# Antibody Fv replacements against an Erythrobacteraceae integron protein

This site posed a problem of mixed chemistry: leucine, valine and tryptophan side chains lay among glycines, which offer only backbone, and charged residues of both signs. A binder had to cover the nonpolar surface while accommodating the polar groups beside it. The target was a protein annotated as Integron, from Erythrobacteraceae, possibly a single domain of it, and the binder was an antibody Fv. All structures and outcomes were computed from modelled interfaces, and none was measured.

Target sequence: MLASVWALALMAGPTTEAVPGNVPMVGRDGPEADACGGIGRVSGLYSPTGEAFLSVREEHDEYARETDRLPQGTLVWLCDAVEEWQGIVYASGEFQELGDCRVSSPVAVPEPYSGPCKSGWVLARNLQLVGG

Starting design: VH: EVQLLESGGGLVQPGGSLRLSCAASGFTRSELRESWVRQAPGKGLEWVSAIQLLSEKIYYADSVKGRFTISRDNSKNTLYLQMNSLRAEDTAVYYCAKNTNRREYWGQGTLVTVSS VL: DIQMTQSPSSLSASVGDRVTITCRASQSVSGLLNWYQQKPGKAPKLLIYATSILASGVPSRFSGSGSGTDFTLTISSLQPEDFATYYCQQVYNDESWTFGQGTKVEIK

The predicted pose of the binder on its target:
Amino acid sequence: MLASVWALALMAGPTTEAVPGNVPMVGRDGPEADACGGIGRVSGLYSPTGEAFLSVREEHDEYARETDRLPQGTLVWLCDAVEEWQGIVYASGEFQELGDCRVSSPVAVPEPYSGPCKSGWVLARNLQLVGG
Amino acid sequence: EVQLLESGGGLVQPGGSLRLSCAASGFTRSELRESWVRQAPGKGLEWVSAIQLLSEKIYYADSVKGRFTISRDNSKNTLYLQMNSLRAEDTAVYYCAKNTNRREYWGQGTLVTVSS
Amino acid sequence: DIQMTQSPSSLSASVGDRVTITCRASQSVSGLLNWYQQKPGKAPKLLIYATSILASGVPSRFSGSGSGTDFTLTISSLQPEDFATYYCQQVYNDESWTFGQGTKVEIK
């Protein structure tokens, strides 16, 4: 029923998010928690040539466009989660320490990330919780 | 209200075994890491073992590798530490800790005494 | 293993004093440094993570700073409930999350 995508979609509410450019949400833990809940490190990458990376994708889907590549050891903010995917926020640059991405304080309501850092989706299995 | 309760401590001879339990209640499905930390009498804190729930990876301190095993029973929401080949230097209060997306929670500890 | 060395091992202070505790790592820990407070007979309580971020419910008189290998916990105006032992911990190394040896803060 293609007409179920209503101009008034508020009446039927889709069961699947089909919005392009699915920016990770911050603040899902409420207005008394930090906007992002933890700090992850990229881990468990394997490469026989020694050049391993974790793909960052624009959506929580293995077929989504790759927007970045993170080397082993990269620090990221853990902000959102959908099934096996983590929505992350991270500073630009390859070996930077964890940057000020304005996610270590609360937001009033959950919102898509709009701060100064990059964001995207990675497989949760390649992250290790190291803070928060 | 989140609560953690350790149990299973006691007196044991060197070479013996104990299994510690950490029962959790009041958690809303946001746990990210579960850990064991010990403290010998009058001494500082020593990290022992952890499970990273996202990656399902398990880590041990060098001092306990091959002797201790961390595990969990999801149906009982209980973390375990199986301690084998116990030594006098394993004598300590053992704490469990759990990290959520907001907080780190600790139990009250259970005493393990390894003595002839 | 990354060795964590705290200084001083103990100190005496009065209510209202500014207290500073330092922690040195044997190698860079990329800011993945926690501070804990522990009172006798109690479990540790997380004060600060990622060098400077206050854990939920921690009073603003606590602050953390530092980078690389050198880190500082500061209590701007010591209160009666702050007499405790303080520990730093690095969480940089996946295989070993080592604590410092502790700093006992005692009433003068």

Numbering runs sequentially along each chain. Binder residues are marked heavy or light, and unmarked residues belong to the target.

In the starting model, both chains met the target's C-terminal stretch, Q128 to G132. The heavy chain gathered around L129 and the light chain around V130, with outlying contacts to D29 and R41. Each candidate carried a single replacement and was compared with the current lead, initially the starting design.

## Heavy Q52H

The heavy Q52H candidate was predicted to bind far less tightly than the current lead. Heavy Q52, in CDR-H2, had packed against Q128 and hydrogen-bonded to the backbone of L129. Histidine gave no reliable docked structure, so its contacts could not be read. Its shorter, stiffer side chain may have been unable to place a polar group where the glutamine amide had reached.

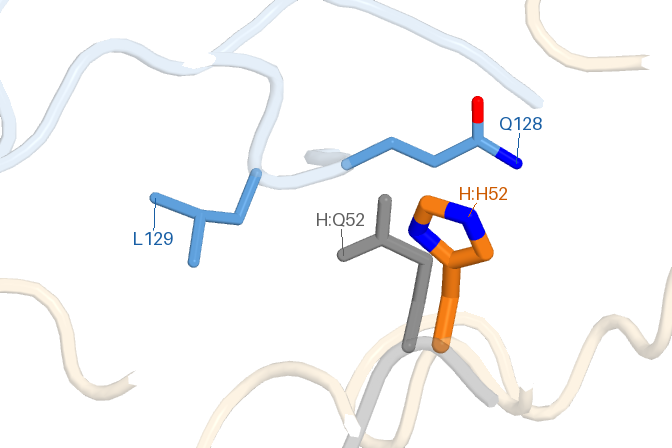
Heavy Q52H near Q128 and L129, with the old side chain in gray, the new one in orange and target residues in blue. The close-ups each come from a single predicted structure, whose polar contacts are dashed; the discussion ignores those that don't recur across predictions.

## Heavy N101Q

Heavy N101Q came out likely on par with the current lead in predicted binding. The asparagine, in CDR-H3, had hydrogen-bonded to D29 and rested against D29 and G37. Glutamine, longer by a methylene, retained only the G37 contact. This suggested that the bond to D29 contributed little, as is common for polar groups that water can satisfy equally well. The lead kept its asparagine.

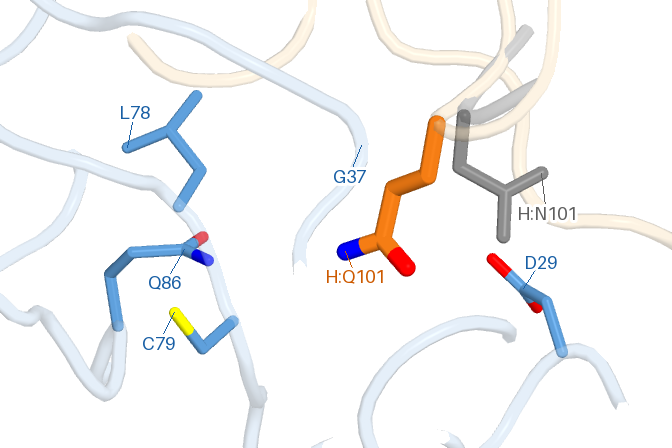
Heavy N101Q with D29, G37, L78, C79 and Q86.

## Heavy Y59T

All told, the heavy Y59T candidate was expected to bind no differently. The CDR-H2 tyrosine had only grazed Q128, and the smaller threonine made no lasting contact with the target. The aromatic ring appeared dispensable in this background, but removing it brought no advantage, and the tyrosine stayed.

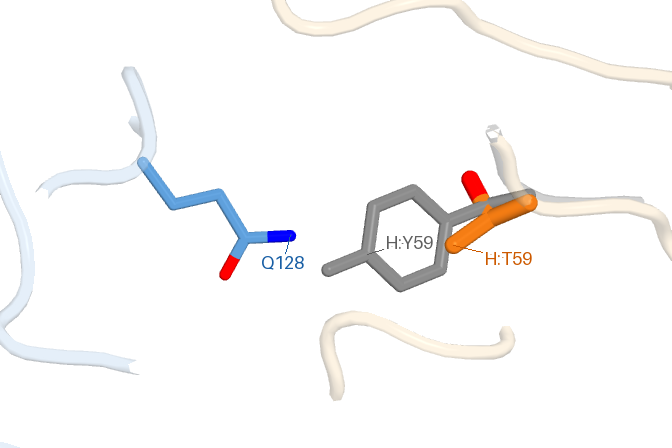
Heavy Y59T beside Q128.

## Light Y49N

When light Y49N was introduced, the modelled complex was weaker. Although a framework residue, light Y49 had lain against I39, G131 and G132. The asparagine candidate could not be placed on the target with confidence. A flat ring can cover glycine backbone and a neighbouring aliphatic side chain at once, and a small amide probably could not supply that surface. The replacement was dropped.

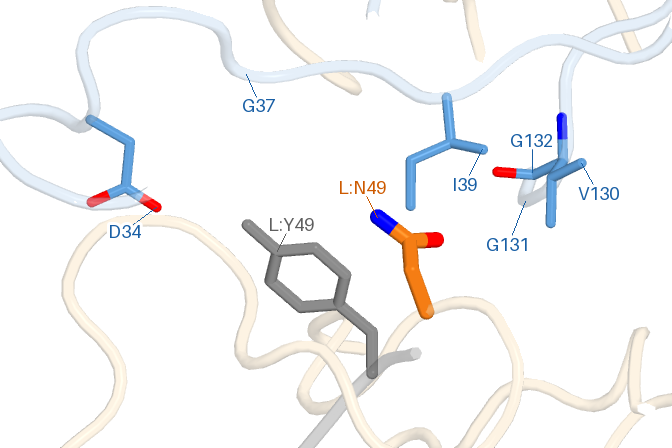
Light Y49N with D34, G37, I39, V130, G131 and G132.

## Light V91T

Built from the current lead, the light V91T candidate was the stronger binder by prediction. The valine, in CDR-L3, had packed against V130, whereas threonine hydrogen-bonded to that residue's backbone. The two side chains are nearly the same shape, with a hydroxyl in place of a methyl, so the gain plausibly came from giving a backbone polar group a partner. This candidate became the current lead.

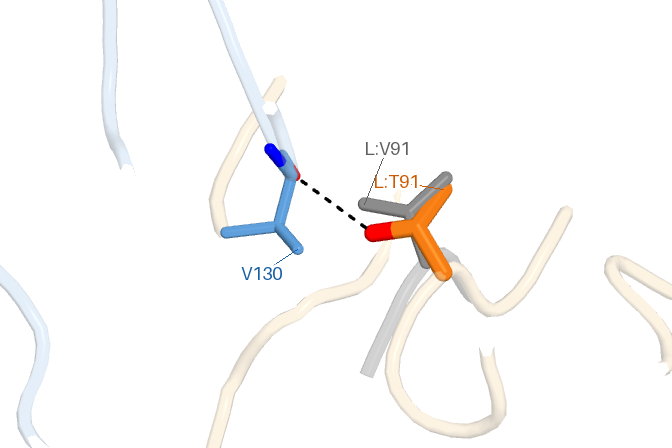
Light V91T beside V130.

## Light D94N

The light D94N candidate was computed to bind about as tightly as the current lead. The CDR-L3 aspartate had formed a salt bridge with R41. Neutral asparagine gave that up, instead hydrogen-bonding to Q128 and packing against it. Either the new contacts offset the loss or the salt bridge had been worth little. The aspartate was retained.

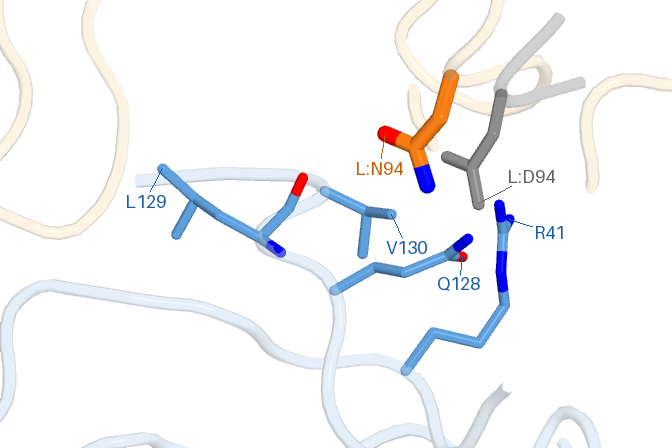
Light D94N with R41, Q128, L129 and V130.

## Light L32F

Light L32F was likely looser than the current lead, according to the prediction. Both leucine and phenylalanine at this CDR-L1 position packed against L75 and V130, but with the ring the binder shifted on the target. Light Y92 gained packing on R41, while heavy Q52 lost its packing on Q128, heavy Y59 its hydrogen bond to Q128, and light I53 its contact with W77. The larger side chain seemed to keep its local partners at the expense of the wider fit, and it was not adopted.

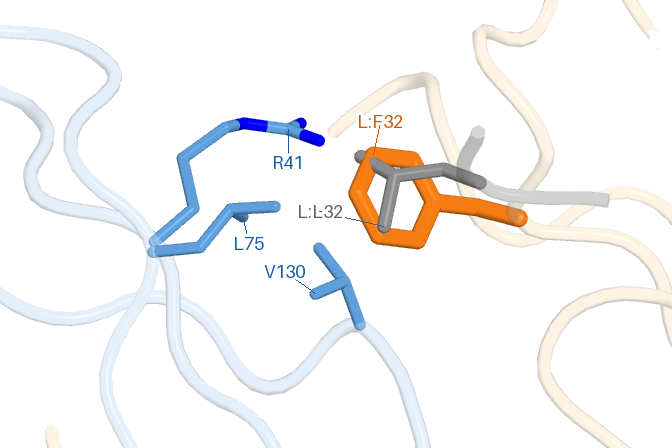
Light L32F with R41, L75 and V130.

## Heavy L32G

Overall, heavy L32G left predicted binding about the same. This CDR-H1 leucine had packed against L129, which glycine scarcely reached. Meanwhile heavy N101 picked up a backbone-to-backbone hydrogen bond with G38 and a contact with L78. Those gains may have compensated for the missing side chain, so the result did not show that the leucine was idle. The lead was unchanged.

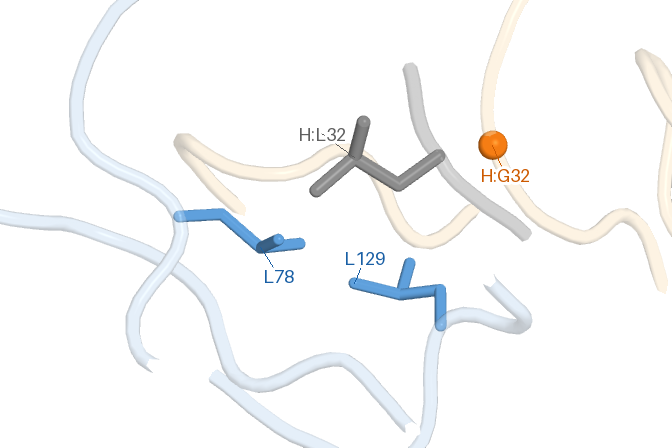
Heavy L32G near L78 and L129.

## Light L32D

With light L32D in place, the predicted complex was far weaker. The leucine's packing on L75 and V130 gave way to a model with no dependable binding arrangement. A carboxylate is costly to strip of water, and these nonpolar neighbours would offer nothing in return. Taken with the phenylalanine result, this suggested that the position needed both hydrophobic character and moderate size. Leucine remained.

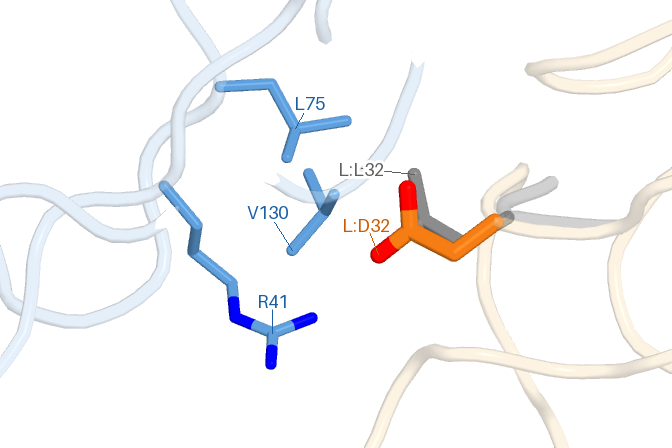
Light L32D, laid onto the earlier design's pose, with R41, L75 and V130.

## Heavy L54F

The heavy L54F candidate, made from the current lead, was predicted to be neither stronger nor weaker. The CDR-H2 leucine had touched A124, and phenylalanine extended that contact to E83, E84 and R125. Heavy N101 gained a backbone-to-backbone bond with G38 and packing on L78, and heavy R102 bonded to the backbone of C79, but light L32 lost L75. That loss, or the poor match between a nonpolar ring and charged neighbours, may explain why the broader contact did not pay. The replacement was not kept.

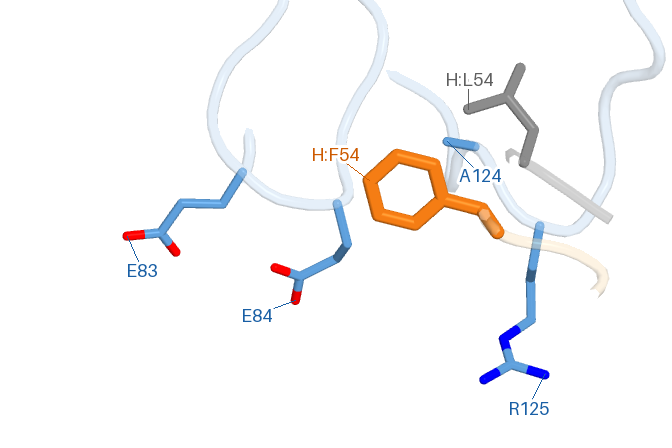
Heavy L54F with E83, E84, A124 and R125, the old binder laid onto the new pose.

## Heavy N101S

The heavy N101S candidate was expected to bind about as tightly as the current lead. The asparagine's hydrogen bond and packing with D29 disappeared, and the serine residue made a backbone-to-backbone bond with G37. Both a longer and a shorter polar side chain had now given up D29 without evident cost, which supported reading this position as tolerant. Asparagine was again retained.

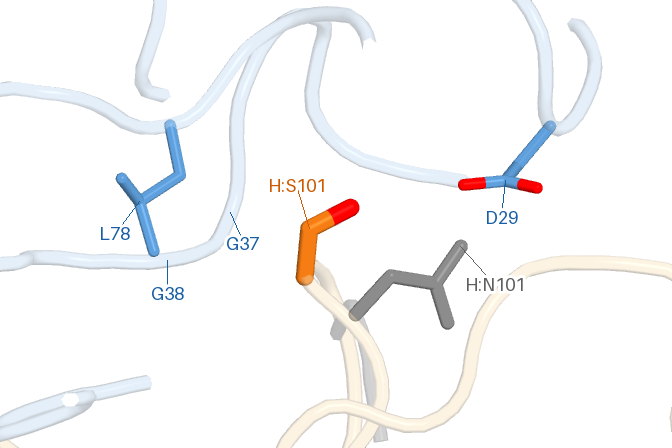
Heavy N101S with D29, G37, G38 and L78.

## Heavy Y59P

Heavy Y59P was predicted to be far looser than the current lead. In this lead the tyrosine hydrogen-bonded to Q128 and packed against it, while the proline candidate yielded no trustworthy complex. Since threonine had been tolerated earlier, loss of the ring alone was an unlikely explanation. Proline restricts the backbone and lacks an amide hydrogen, so it may have distorted the CDR-H2 region that also carried heavy Q52. It was discarded.

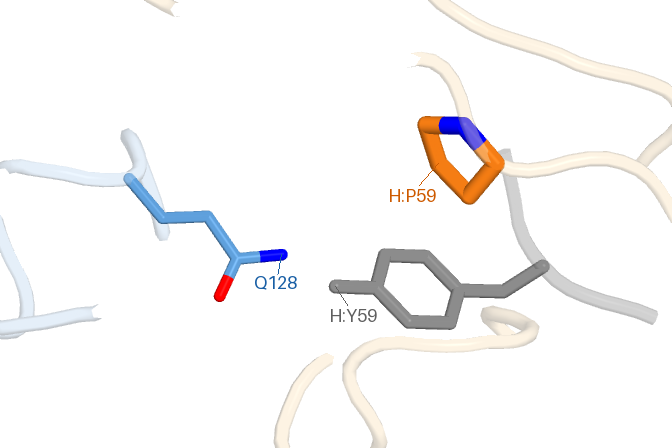
Heavy Y59P beside Q128.

## Light T91S

All told, the light T91S candidate bound more strongly in the prediction. Serine preserved threonine's hydrogen bond to the V130 backbone, and heavy S55 gained a hydrogen bond to Q128. Across valine, threonine and serine, the position appeared to favor a hydroxyl with little bulk around it. Removing the methyl may have let the chains settle more comfortably, although the local contacts did not establish this. The candidate became the current lead.

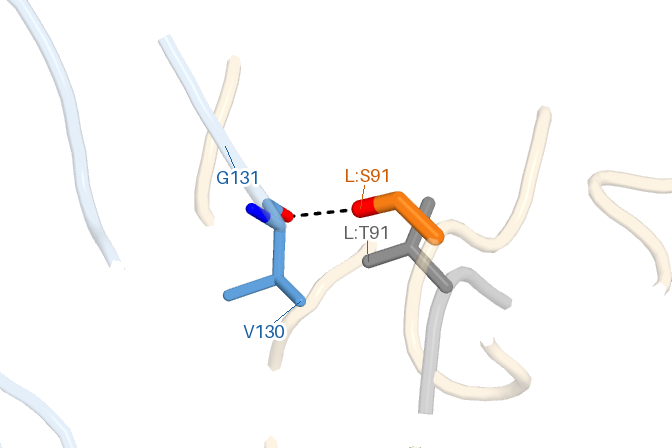
Light T91S with V130 and G131.

## Light S30E

When light S30E was introduced, the computed complex was about as stable as before. Neither serine nor glutamate at this CDR-L1 position held a steady contact with the target, so the added charge apparently found no partner. The bond from heavy S55 to Q128 disappeared without a clear penalty, casting doubt on its importance to the preceding gain. Serine was kept.

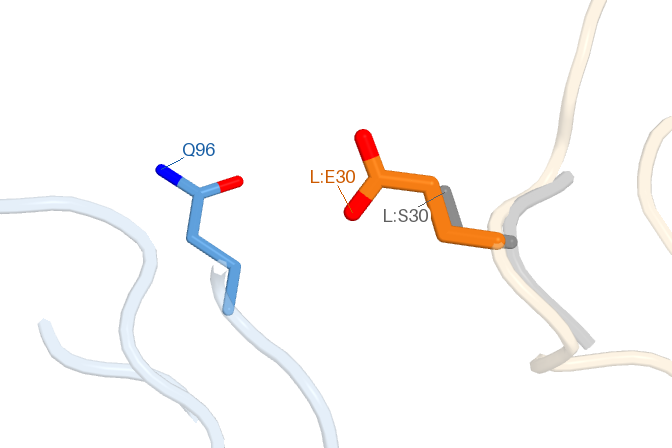
Light S30E with Q96.

## Light I53R

The light I53R candidate was built from the current lead and was modelled as the weaker binder. The CDR-L2 isoleucine had packed against W77. Arginine maintained that contact and added a hydrogen bond to S104, while light Y49 also reached W77 and heavy S55 lost its bond to Q128. These contacts did not readily explain the decline. Desolvating and ordering a long, charged side chain may have cost more than its hydrogen bond returned. Isoleucine stayed.

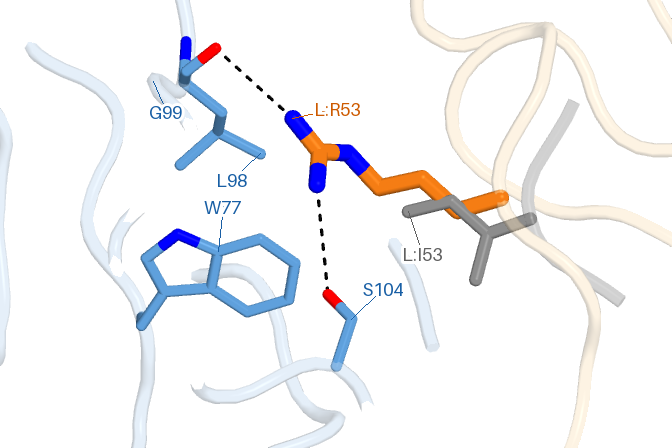
Light I53R with W77, L98, G99 and S104.

## Heavy N99K

The heavy N99K candidate was predicted to bind more tightly than the current lead. The CDR-H3 asparagine had packed against L129 and hydrogen-bonded to the backbone of G132. Lysine packed against both residues and bonded to the G37 backbone instead. Its methylene chain probably supplied nonpolar contact while carrying the amino group within reach of a backbone carbonyl. The replacement was carried forward.

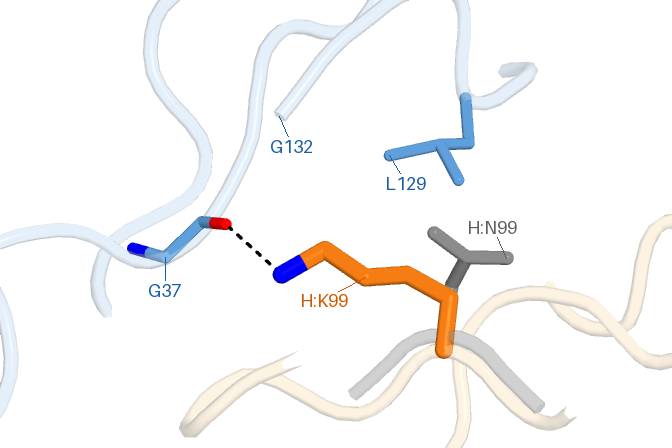
Heavy N99K with G37, L129 and G132.

## The resulting design

The best design overall combined light V91S, reached through threonine, with heavy N99K. It was predicted to bind far better than the starting design, and its interface was modelled with confidence.

Final design: VH: EVQLLESGGGLVQPGGSLRLSCAASGFTRSELRESWVRQAPGKGLEWVSAIQLLSEKIYYADSVKGRFTISRDNSKNTLYLQMNSLRAEDTAVYYCAKKTNRREYWGQGTLVTVSS VL: DIQMTQSPSSLSASVGDRVTITCRASQSVSGLLNWYQQKPGKAPKLLIYATSILASGVPSRFSGSGSGTDFTLTISSLQPEDFATYYCQQSYNDESWTFGQGTKVEIK

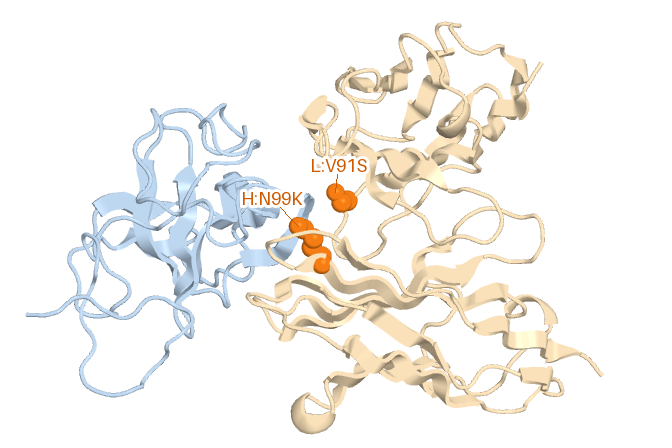
The whole final complex, with the target in pale blue, the binder in pale orange and side chains that differ from the start as orange spheres.

## What this target wants from a binder

The predictions favored covering the nonpolar side chains of the C-terminal stretch while pairing with the backbone along and beside it. The preferred polar partners were a small hydroxyl at light 91 for V130, glutamine at heavy 52 for L129, and lysine at heavy 99, which packed on L129 and G132 while reaching G37. Around them, the models favored leucine at light 32 against L75 and V130, tyrosine at light 49 over I39 and G132, and isoleucine at light 53 against W77.

The predictions argued against a ring or an acid at light 32, a small amide at light 49, arginine at light 53, histidine at heavy 52 and proline at heavy 59. Heavy 32, 54 and 101 and light 30 and 94 tolerated the replacements tried, but extra contacts or added charge alone brought no predicted benefit. The modelled gains came where a side chain of suitable length found a partner in the target's backbone.